Researcher: The target is a phage tail protein from Bacteroidota, possibly a single domain of it: MTSKRYYISLDDKIIGTTELEKADAPMGIVFGQIQFNDIIFGYDFFKKYCLENIIELADSYPEDKFISTRTIEKLKVINEKGIEIKSKGNQVSGMDGDEFEITLEGVAYPFFEEEFPHHVTAYNDQFKESE

The starting binder is an antibody Fv: VH: EVQLLESGGGLVQPGGSLRLSCAASGFTLDDYSGSWVRQAPGKGLEWVSSIFDDEGPTYYADSVKGRFTISRDNSKNTLYLQMNSLRAEDTAVYYCARDDNNGGGYGLAMDVWGQGTTVTVSS VL: QAVLTQPASLSASPGASASLTCTLRSGKMDEGLSIYWYQQKPGSPPQYLLRYSFRFNKQQGSGVPSRFSGSKDASANAGILLISGLQSEDEADYYCMIHKGGLAVFGGGTKLTVL

Predicted starting complex, target first:
């Protein structure tokens, strides 16, 4: 296993991957860049999807093609063992011609530490020299 | 309405003990982490202790380790702070706070605070 | 040994903006760290204002006006609480806070005076 890879599913179809390479470990938050598997996934897609499914947007700037969603219940993130990363909410945000990012918030302990021990260690290690 | 109410403060001599209580109403305390934060007269906020929603683990500031014990009684919807071997520098208003971390992490947002109870440690 | 440093006081005029800083002595004020802000008026308990990590990971406290916002200055390793359109009721003490392991750590607080 040369990298950590997570699959992003929307309505039971894989739409891309992420490494969930960043975290706010005390908050149970993981996030990372999305690599979509089709160019159709972007601002127009998520704006239309959220409108049709009555999902509020946190932000939308049509001139910039920037969007930030609120929780999409049919969006799931799955590890390489096929296990869903359960969370209290998710967010897709970004703009066309730039990066899109997925955030999972409210990932419970102990699962967070079992799945992401490197994020817990990295957070705590940043303070060791000051203690 | 969601409320926290502290009690049990008072005047005590150095070396004495007090037990503070924090009664929760409008929500079930065992779904949340609980914290104690103190404020000495004219000073800033100092975190004292936290207990997670399953009655453990517990965490303490270095300044109170070995002297203070945080606990909860879910049947009474109440958080406690047992304070032993009290010192003059423990003189402060003690606030109880709840952490609605949405059940995800161990972060302490402290989104609801009580009114505080005053502890004075003086000869 | 202060993990978070805040200026002791700040003054600003009504209608102006105030920028309150909270400097992290150790660690990185980046997307991996949430900074929390609290307001405390004389004789009252603290009130939660907001949490900020980055643009897409933040939370406004219940009932807190949008003129209160958070940001970070990575070059200064600092969190920032911005209060725009200052009002006299904004005169208060302001504390930042972060998590350090299972511990919470407060800054020393800034007294904001609105003159």

Where do they meet?

Modeller: The site spans target Lys22 to Phe31, neighboring strands, a loop bearing Tyr109, and a helix carrying Tyr123, Gln126 and Phe127. I call antibody residues heavy or light, numbered sequentially along each chain; all others are the target's. The structures and every shift in binding are computed, and none is confirmed by measurement.

Researcher: What happens with light Lys28Trp and light Arg51Val together?

Modeller: Predicted affinity is lower. In the start, the backbone of light Lys28 in CDR-L1 hydrogen-bonds to Gln126, and light Arg51 in the framework rests against Met27. The variant has no reliable placement, so contacts cannot explain the loss.

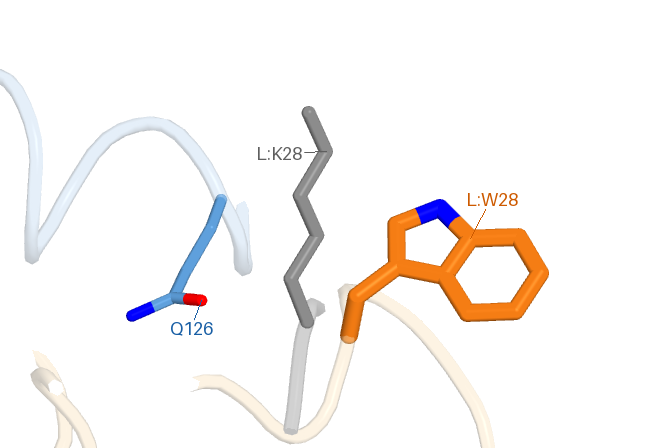
Light Lys28Trp beside Gln126, with the old side chain gray, the new one orange and target residues blue. Each close-up shows one of several predicted models, with close polar atoms joined by dashes; a bond that most other predictions lack is treated as absent in the text.

Researcher: And heavy Gly107Tyr, in CDR-H3?

Modeller: The calculation disfavors it. The glycine makes a backbone hydrogen bond with Pro26. A large ring may not fit there, but the variant's structure is too uncertain to tell.

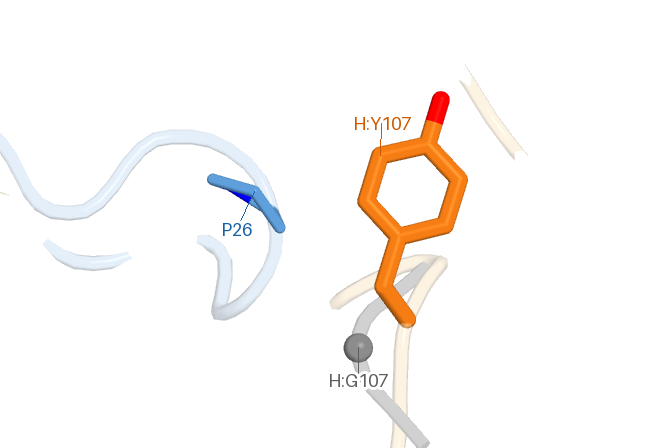
Heavy Gly107Tyr beside target Pro26.

Researcher: What about light Asp30Thr with light Arg55Tyr?

Modeller: The modelled interaction gets stronger, and this becomes the working design. Light Asp30 has no steady partner, whereas threonine lies against Gln126 and hydrogen-bonds to it through both backbone and side chain. In CDR-L2, light position 55 trades contact with Phe66 for a hydrogen bond to Asp59. This pair alone cannot show which substitution matters.

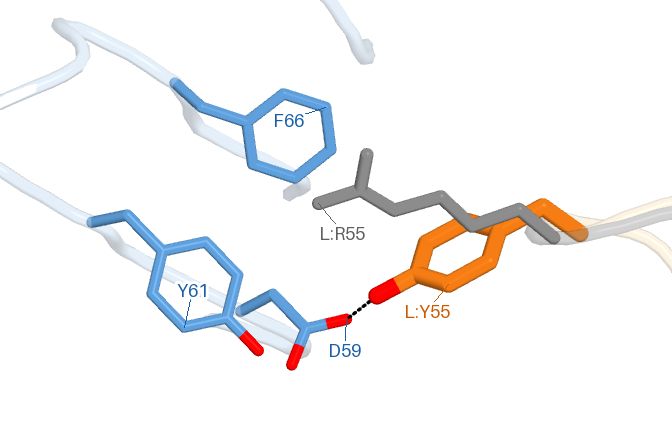
Light Arg55Tyr with target Asp59, Tyr61 and Phe66.

Researcher: How does light Glu31Gln fare?

Modeller: It is predicted to bind more weakly. The CDR-L1 glutamate forms a salt bridge with Lys22 and leans on Phe31, while glutamine only grazes Lys22. The two are similar in size, which points to the missing charge.

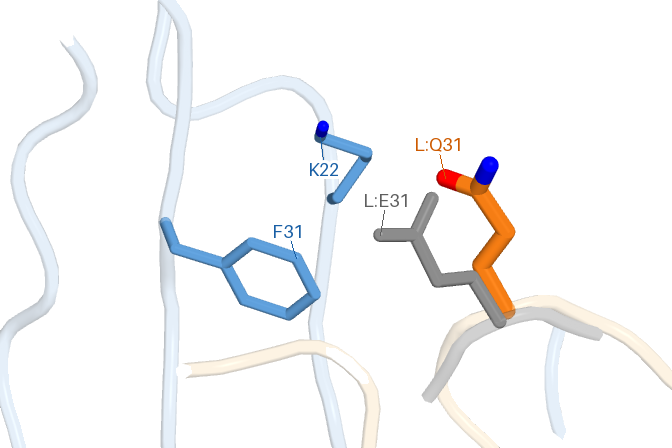
Light Glu31Gln with target Lys22 and Phe31.

Researcher: And light Asn57Met, in CDR-L2?

Modeller: Predicted affinity is far lower. Asparagine hydrogen-bonds to Asp24, whereas methionine settles against Ile29. That hydrophobic contact apparently cannot make up for depriving a carboxylate of its partner.

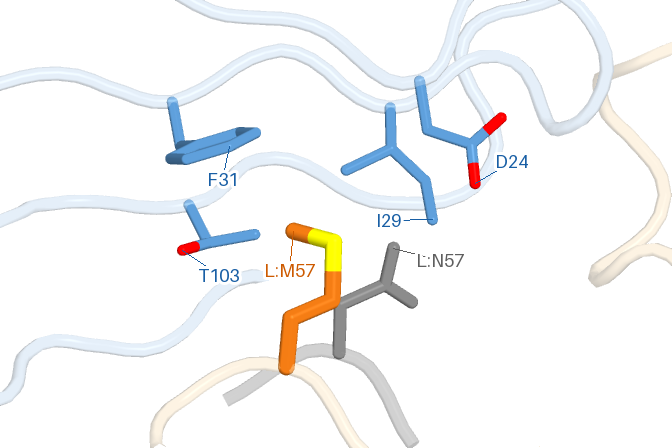
Light Asn57Met among target Asp24, Ile29, Phe31 and Thr103.

Researcher: What does light Gly101Phe do in CDR-L3?

Modeller: It outperforms the working design in silico and is carried forward. Glycine only brushes Asn124, but the ring nestles among Ala25, Pro26, Tyr109, Val120, Tyr123 and Asn124. Covering this largely hydrophobic patch probably supplies the gain.

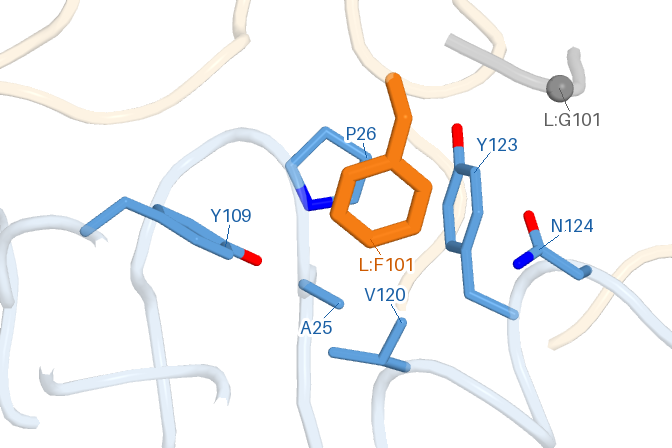
Light Gly101Phe near target Pro26, Tyr109, Val120 and Tyr123, with the old binder laid onto the new pose.

Researcher: What about heavy Gly105Leu with light His99Asn?

Modeller: This variant is predicted to bind far more tightly, so both join the working design. Heavy Gly105 hardly reaches Pro26 and Tyr109, while leucine lies against Met27. Light Asn99 keeps the histidine's Pro26 contact and backbone hydrogen bond to Tyr123, but leaves Met27. Leucine may suit that methionine better, though the credit belongs to the pair.

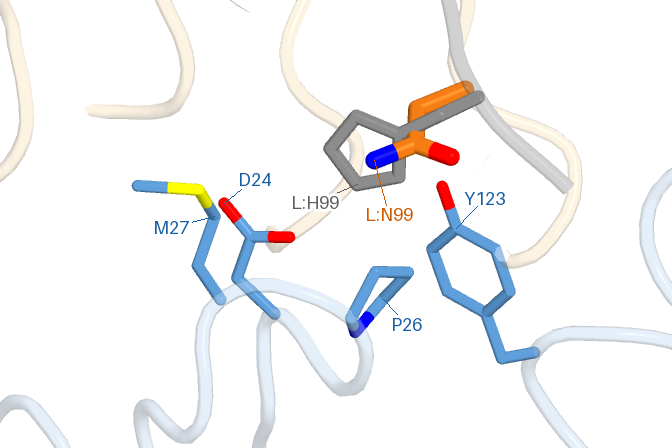
Light His99Asn with target Asp24, Pro26, Met27 and Tyr123.

Researcher: And heavy Tyr106Val?

Modeller: The modelled interaction gets weaker. Valine preserves both the backbone hydrogen bond and the packing with Pro26, but loses Tyr109, probably for lack of reach. The backbone bond from heavy Gly104 to Tyr109 goes too.

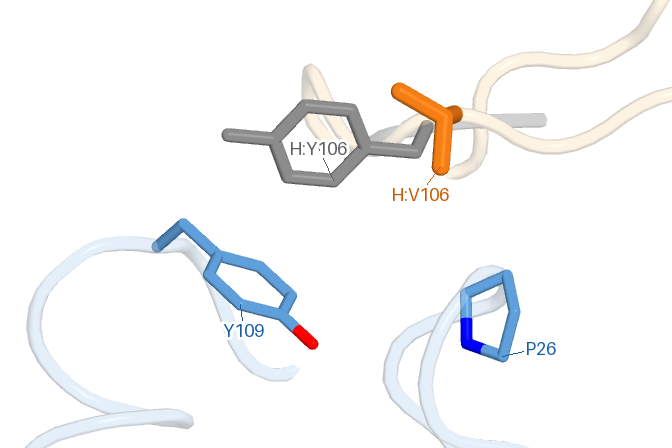
Heavy Tyr106Val with target Pro26 and Tyr109.

Researcher: How do light Ser53Arg and light Lys100Phe fare together?

Modeller: They are strongly disfavored by the calculation. Where serine scarcely meets Asp24, arginine forms a salt bridge with it and contacts Ile29. Light position 100 touches Phe127 either way. These local contacts do not explain the drop, but losses elsewhere might: heavy Tyr106 no longer packs against Pro26, and CDR-L1 loses backbone bonds to Gln126 and Lys128.

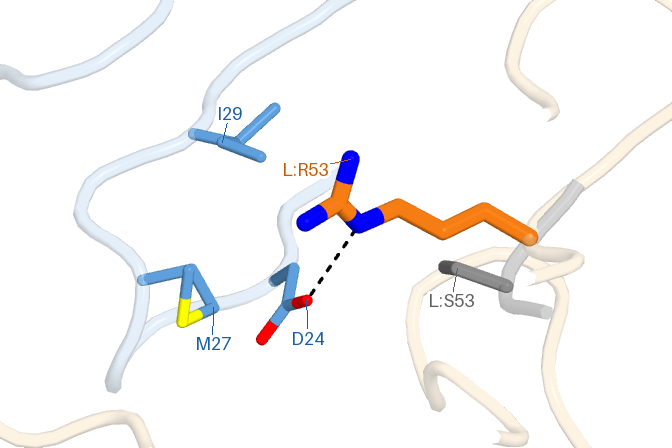
Light Ser53Arg with target Asp24, Met27 and Ile29.

Researcher: And heavy Gly107Leu with light Leu33Ile?

Modeller: The pair underperforms in silico. Heavy Leu107 meets Met27 more fully than glycine does. However, light Leu33 lies across Tyr123, Gln126 and Phe127, and isoleucine, which branches nearer the backbone, misses Tyr123. Either substitution could be responsible.

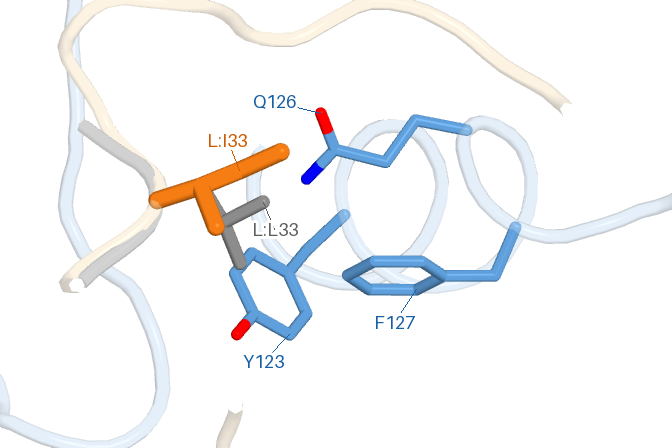
Light Leu33Ile with target Tyr123, Gln126 and Phe127.

Researcher: What about light Ser34Leu?

Modeller: It is predicted to bind much more weakly. Serine hydrogen-bonds to Asp24, while leucine only skims Asp24 and Met27. Light Tyr55 picks up a bond to Asp24, but CDR-H3 contacts with Met27 and Tyr109 are lost. Both the missing hydroxyl and the added bulk may hurt.

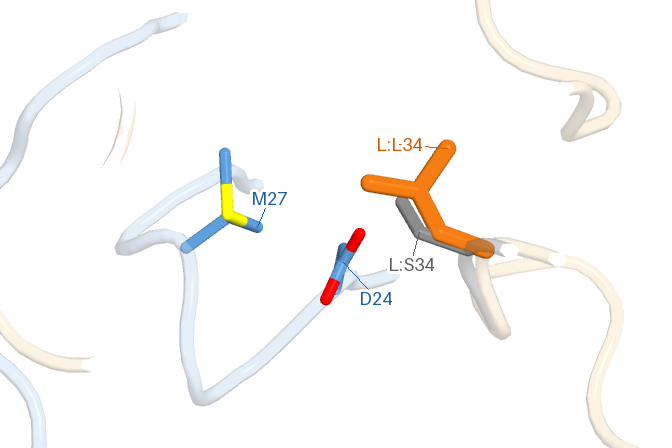
Light Ser34Leu with target Asp24 and Met27.

Researcher: What does the reversion light Thr30Asp do?

Modeller: Predicted affinity is about the same, and the working design keeps threonine. Aspartate retains the backbone bond and packing with Gln126, losing the side-chain bond. This hints that light Arg55Tyr drives the earlier paired gain, although its Asp59 bond also gives way here to Phe66 contact at no evident cost.

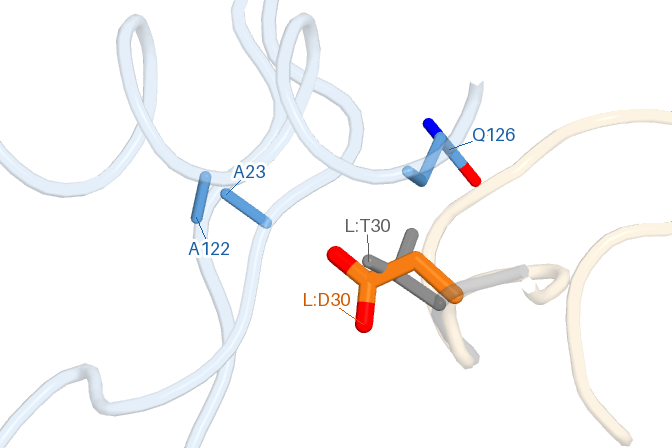
Light Thr30Asp with target Ala23, Ala122 and Gln126.

Researcher: And the reversion light Phe101Gly?

Modeller: The modelled interaction gets far weaker. Packing against Ala25, Pro26, Tyr109, Val120 and Tyr123 dwindles to glancing contact with the helix. As a single substitution, this supports the importance of the ring.

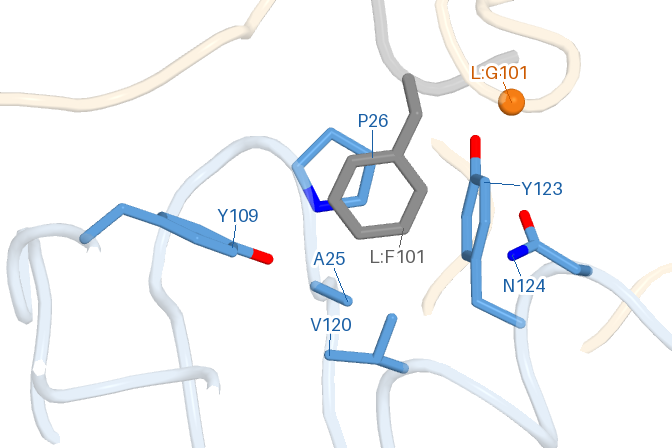
Light Phe101Gly among target Ala25, Pro26, Tyr109, Val120 and Tyr123.

Researcher: What about heavy Tyr106Trp with light Gly32Lys?

Modeller: Predicted affinity is much lower. In the working design, heavy Tyr106 rests on Pro26 and Tyr109, and light Gly32 sits at the edge of Ala23, Asp24 and Phe31. Both substitutions add bulk, so crowding is plausible, but there is no trustworthy structure to show it.

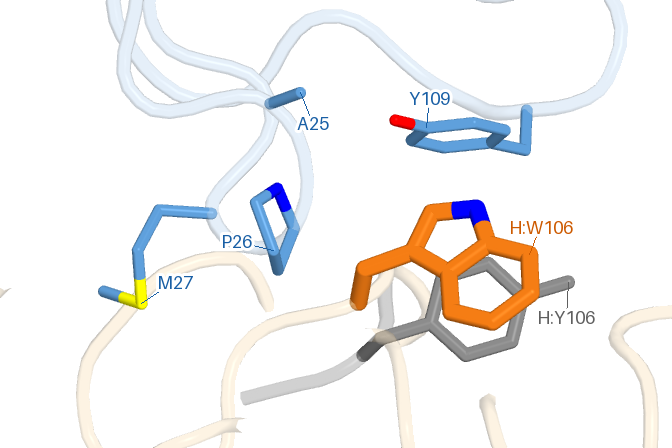
Heavy Tyr106Trp with target Ala25, Pro26, Met27 and Tyr109.

Researcher: And heavy Gly107Ser with light Glu31Arg?

Modeller: The calculation disfavors them. Heavy Ser107 gains packing with Met27. Light Arg31 keeps the Phe31 contact and pairs with Glu101, but puts a positive charge beside Lys22, the glutamate's former partner. Together with the glutamine variant, this suggests that pairing with Lys22 matters more, though the serine may contribute.

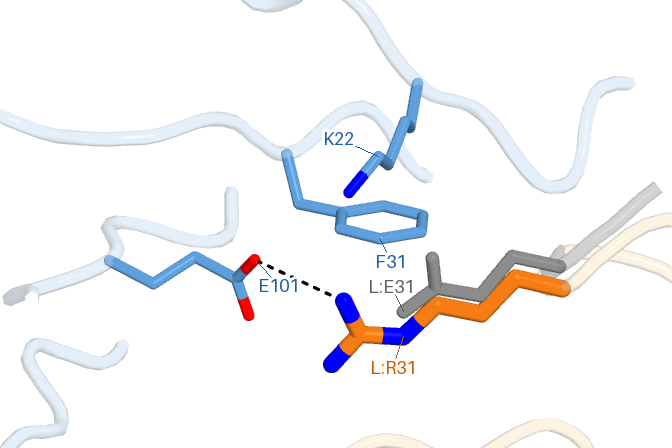
Light Glu31Arg with target Lys22, Phe31 and Glu101.

Researcher: How about combining light Thr30Asp and light Phe101Gly?

Modeller: That underperforms by a wide margin in silico. Aspartate still holds Gln126, while glycine leaves the hydrophobic patch uncovered. The separate reversions implicate the missing ring.

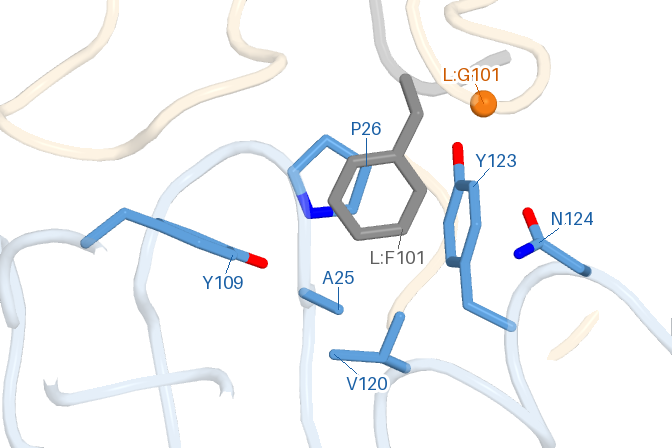
Light Phe101Gly near target Pro26, Tyr109, Val120, Tyr123 and Asn124.

Researcher: And light Phe101Lys?

Modeller: It is predicted to bind far more weakly. Lysine lies along Asn124 and Phe127, away from the patch that phenylalanine covers. Length alone seems insufficient, and a charged tip probably suits that nonpolar surface poorly.

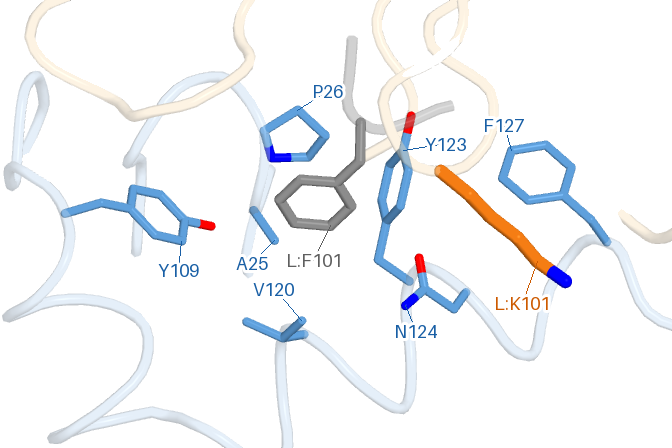
Light Phe101Lys with target Pro26, Tyr109, Tyr123, Asn124 and Phe127.

Researcher: Which design ranks highest overall?

Modeller: The one carrying heavy Gly105Leu and the light substitutions Asp30Thr, Arg55Tyr, His99Asn and Gly101Phe. Its predicted affinity is far higher than the start's, and its interface is modelled with confidence: VH: EVQLLESGGGLVQPGGSLRLSCAASGFTLDDYSGSWVRQAPGKGLEWVSSIFDDEGPTYYADSVKGRFTISRDNSKNTLYLQMNSLRAEDTAVYYCARDDNNGGLYGLAMDVWGQGTTVTVSS VL: QAVLTQPASLSASPGASASLTCTLRSGKMTEGLSIYWYQQKPGSPPQYLLRYSFYFNKQQGSGVPSRFSGSKDASANAGILLISGLQSEDEADYYCMINKFGLAVFGGGTKLTVL

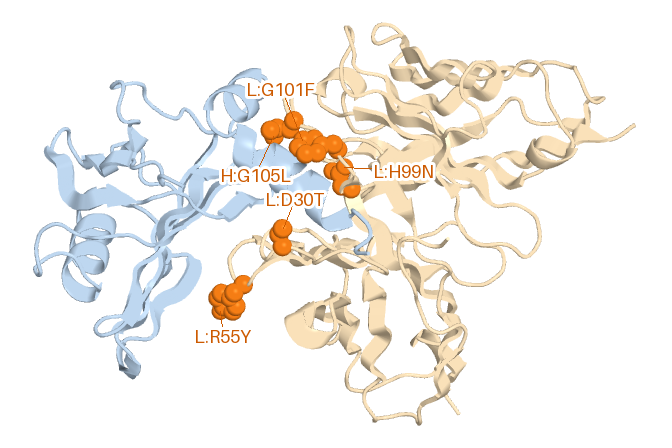
The final complex, with the target pale blue, the binder pale orange and side chains that differ from the start as orange spheres.

Researcher: So what does this target want from a binder?

Modeller: The predictions favor hydrophobic cover around Pro26 and Tyr109, most clearly from phenylalanine at light 101, and also from tyrosine at heavy 106. Near Met27, they favor heavy Leu105 and light Asn99 as a pair.

For the charged residues, they favor compact hydrogen-bond donors facing Asp24, namely light Ser34 and light Asn57, and an acid at light 31 facing Lys22. Tyrosine looks useful at light 55, while light 30 accepts threonine or aspartate.

They disfavor hydrophobic replacements for the Asp24 partners, glycine or lysine at light 101, and removing the negative charge at light 31. Heavy 107 seems best left as glycine, though only tyrosine is assessed there alone. A new contact, even a salt bridge, does not assure a predicted gain when established ones are lost.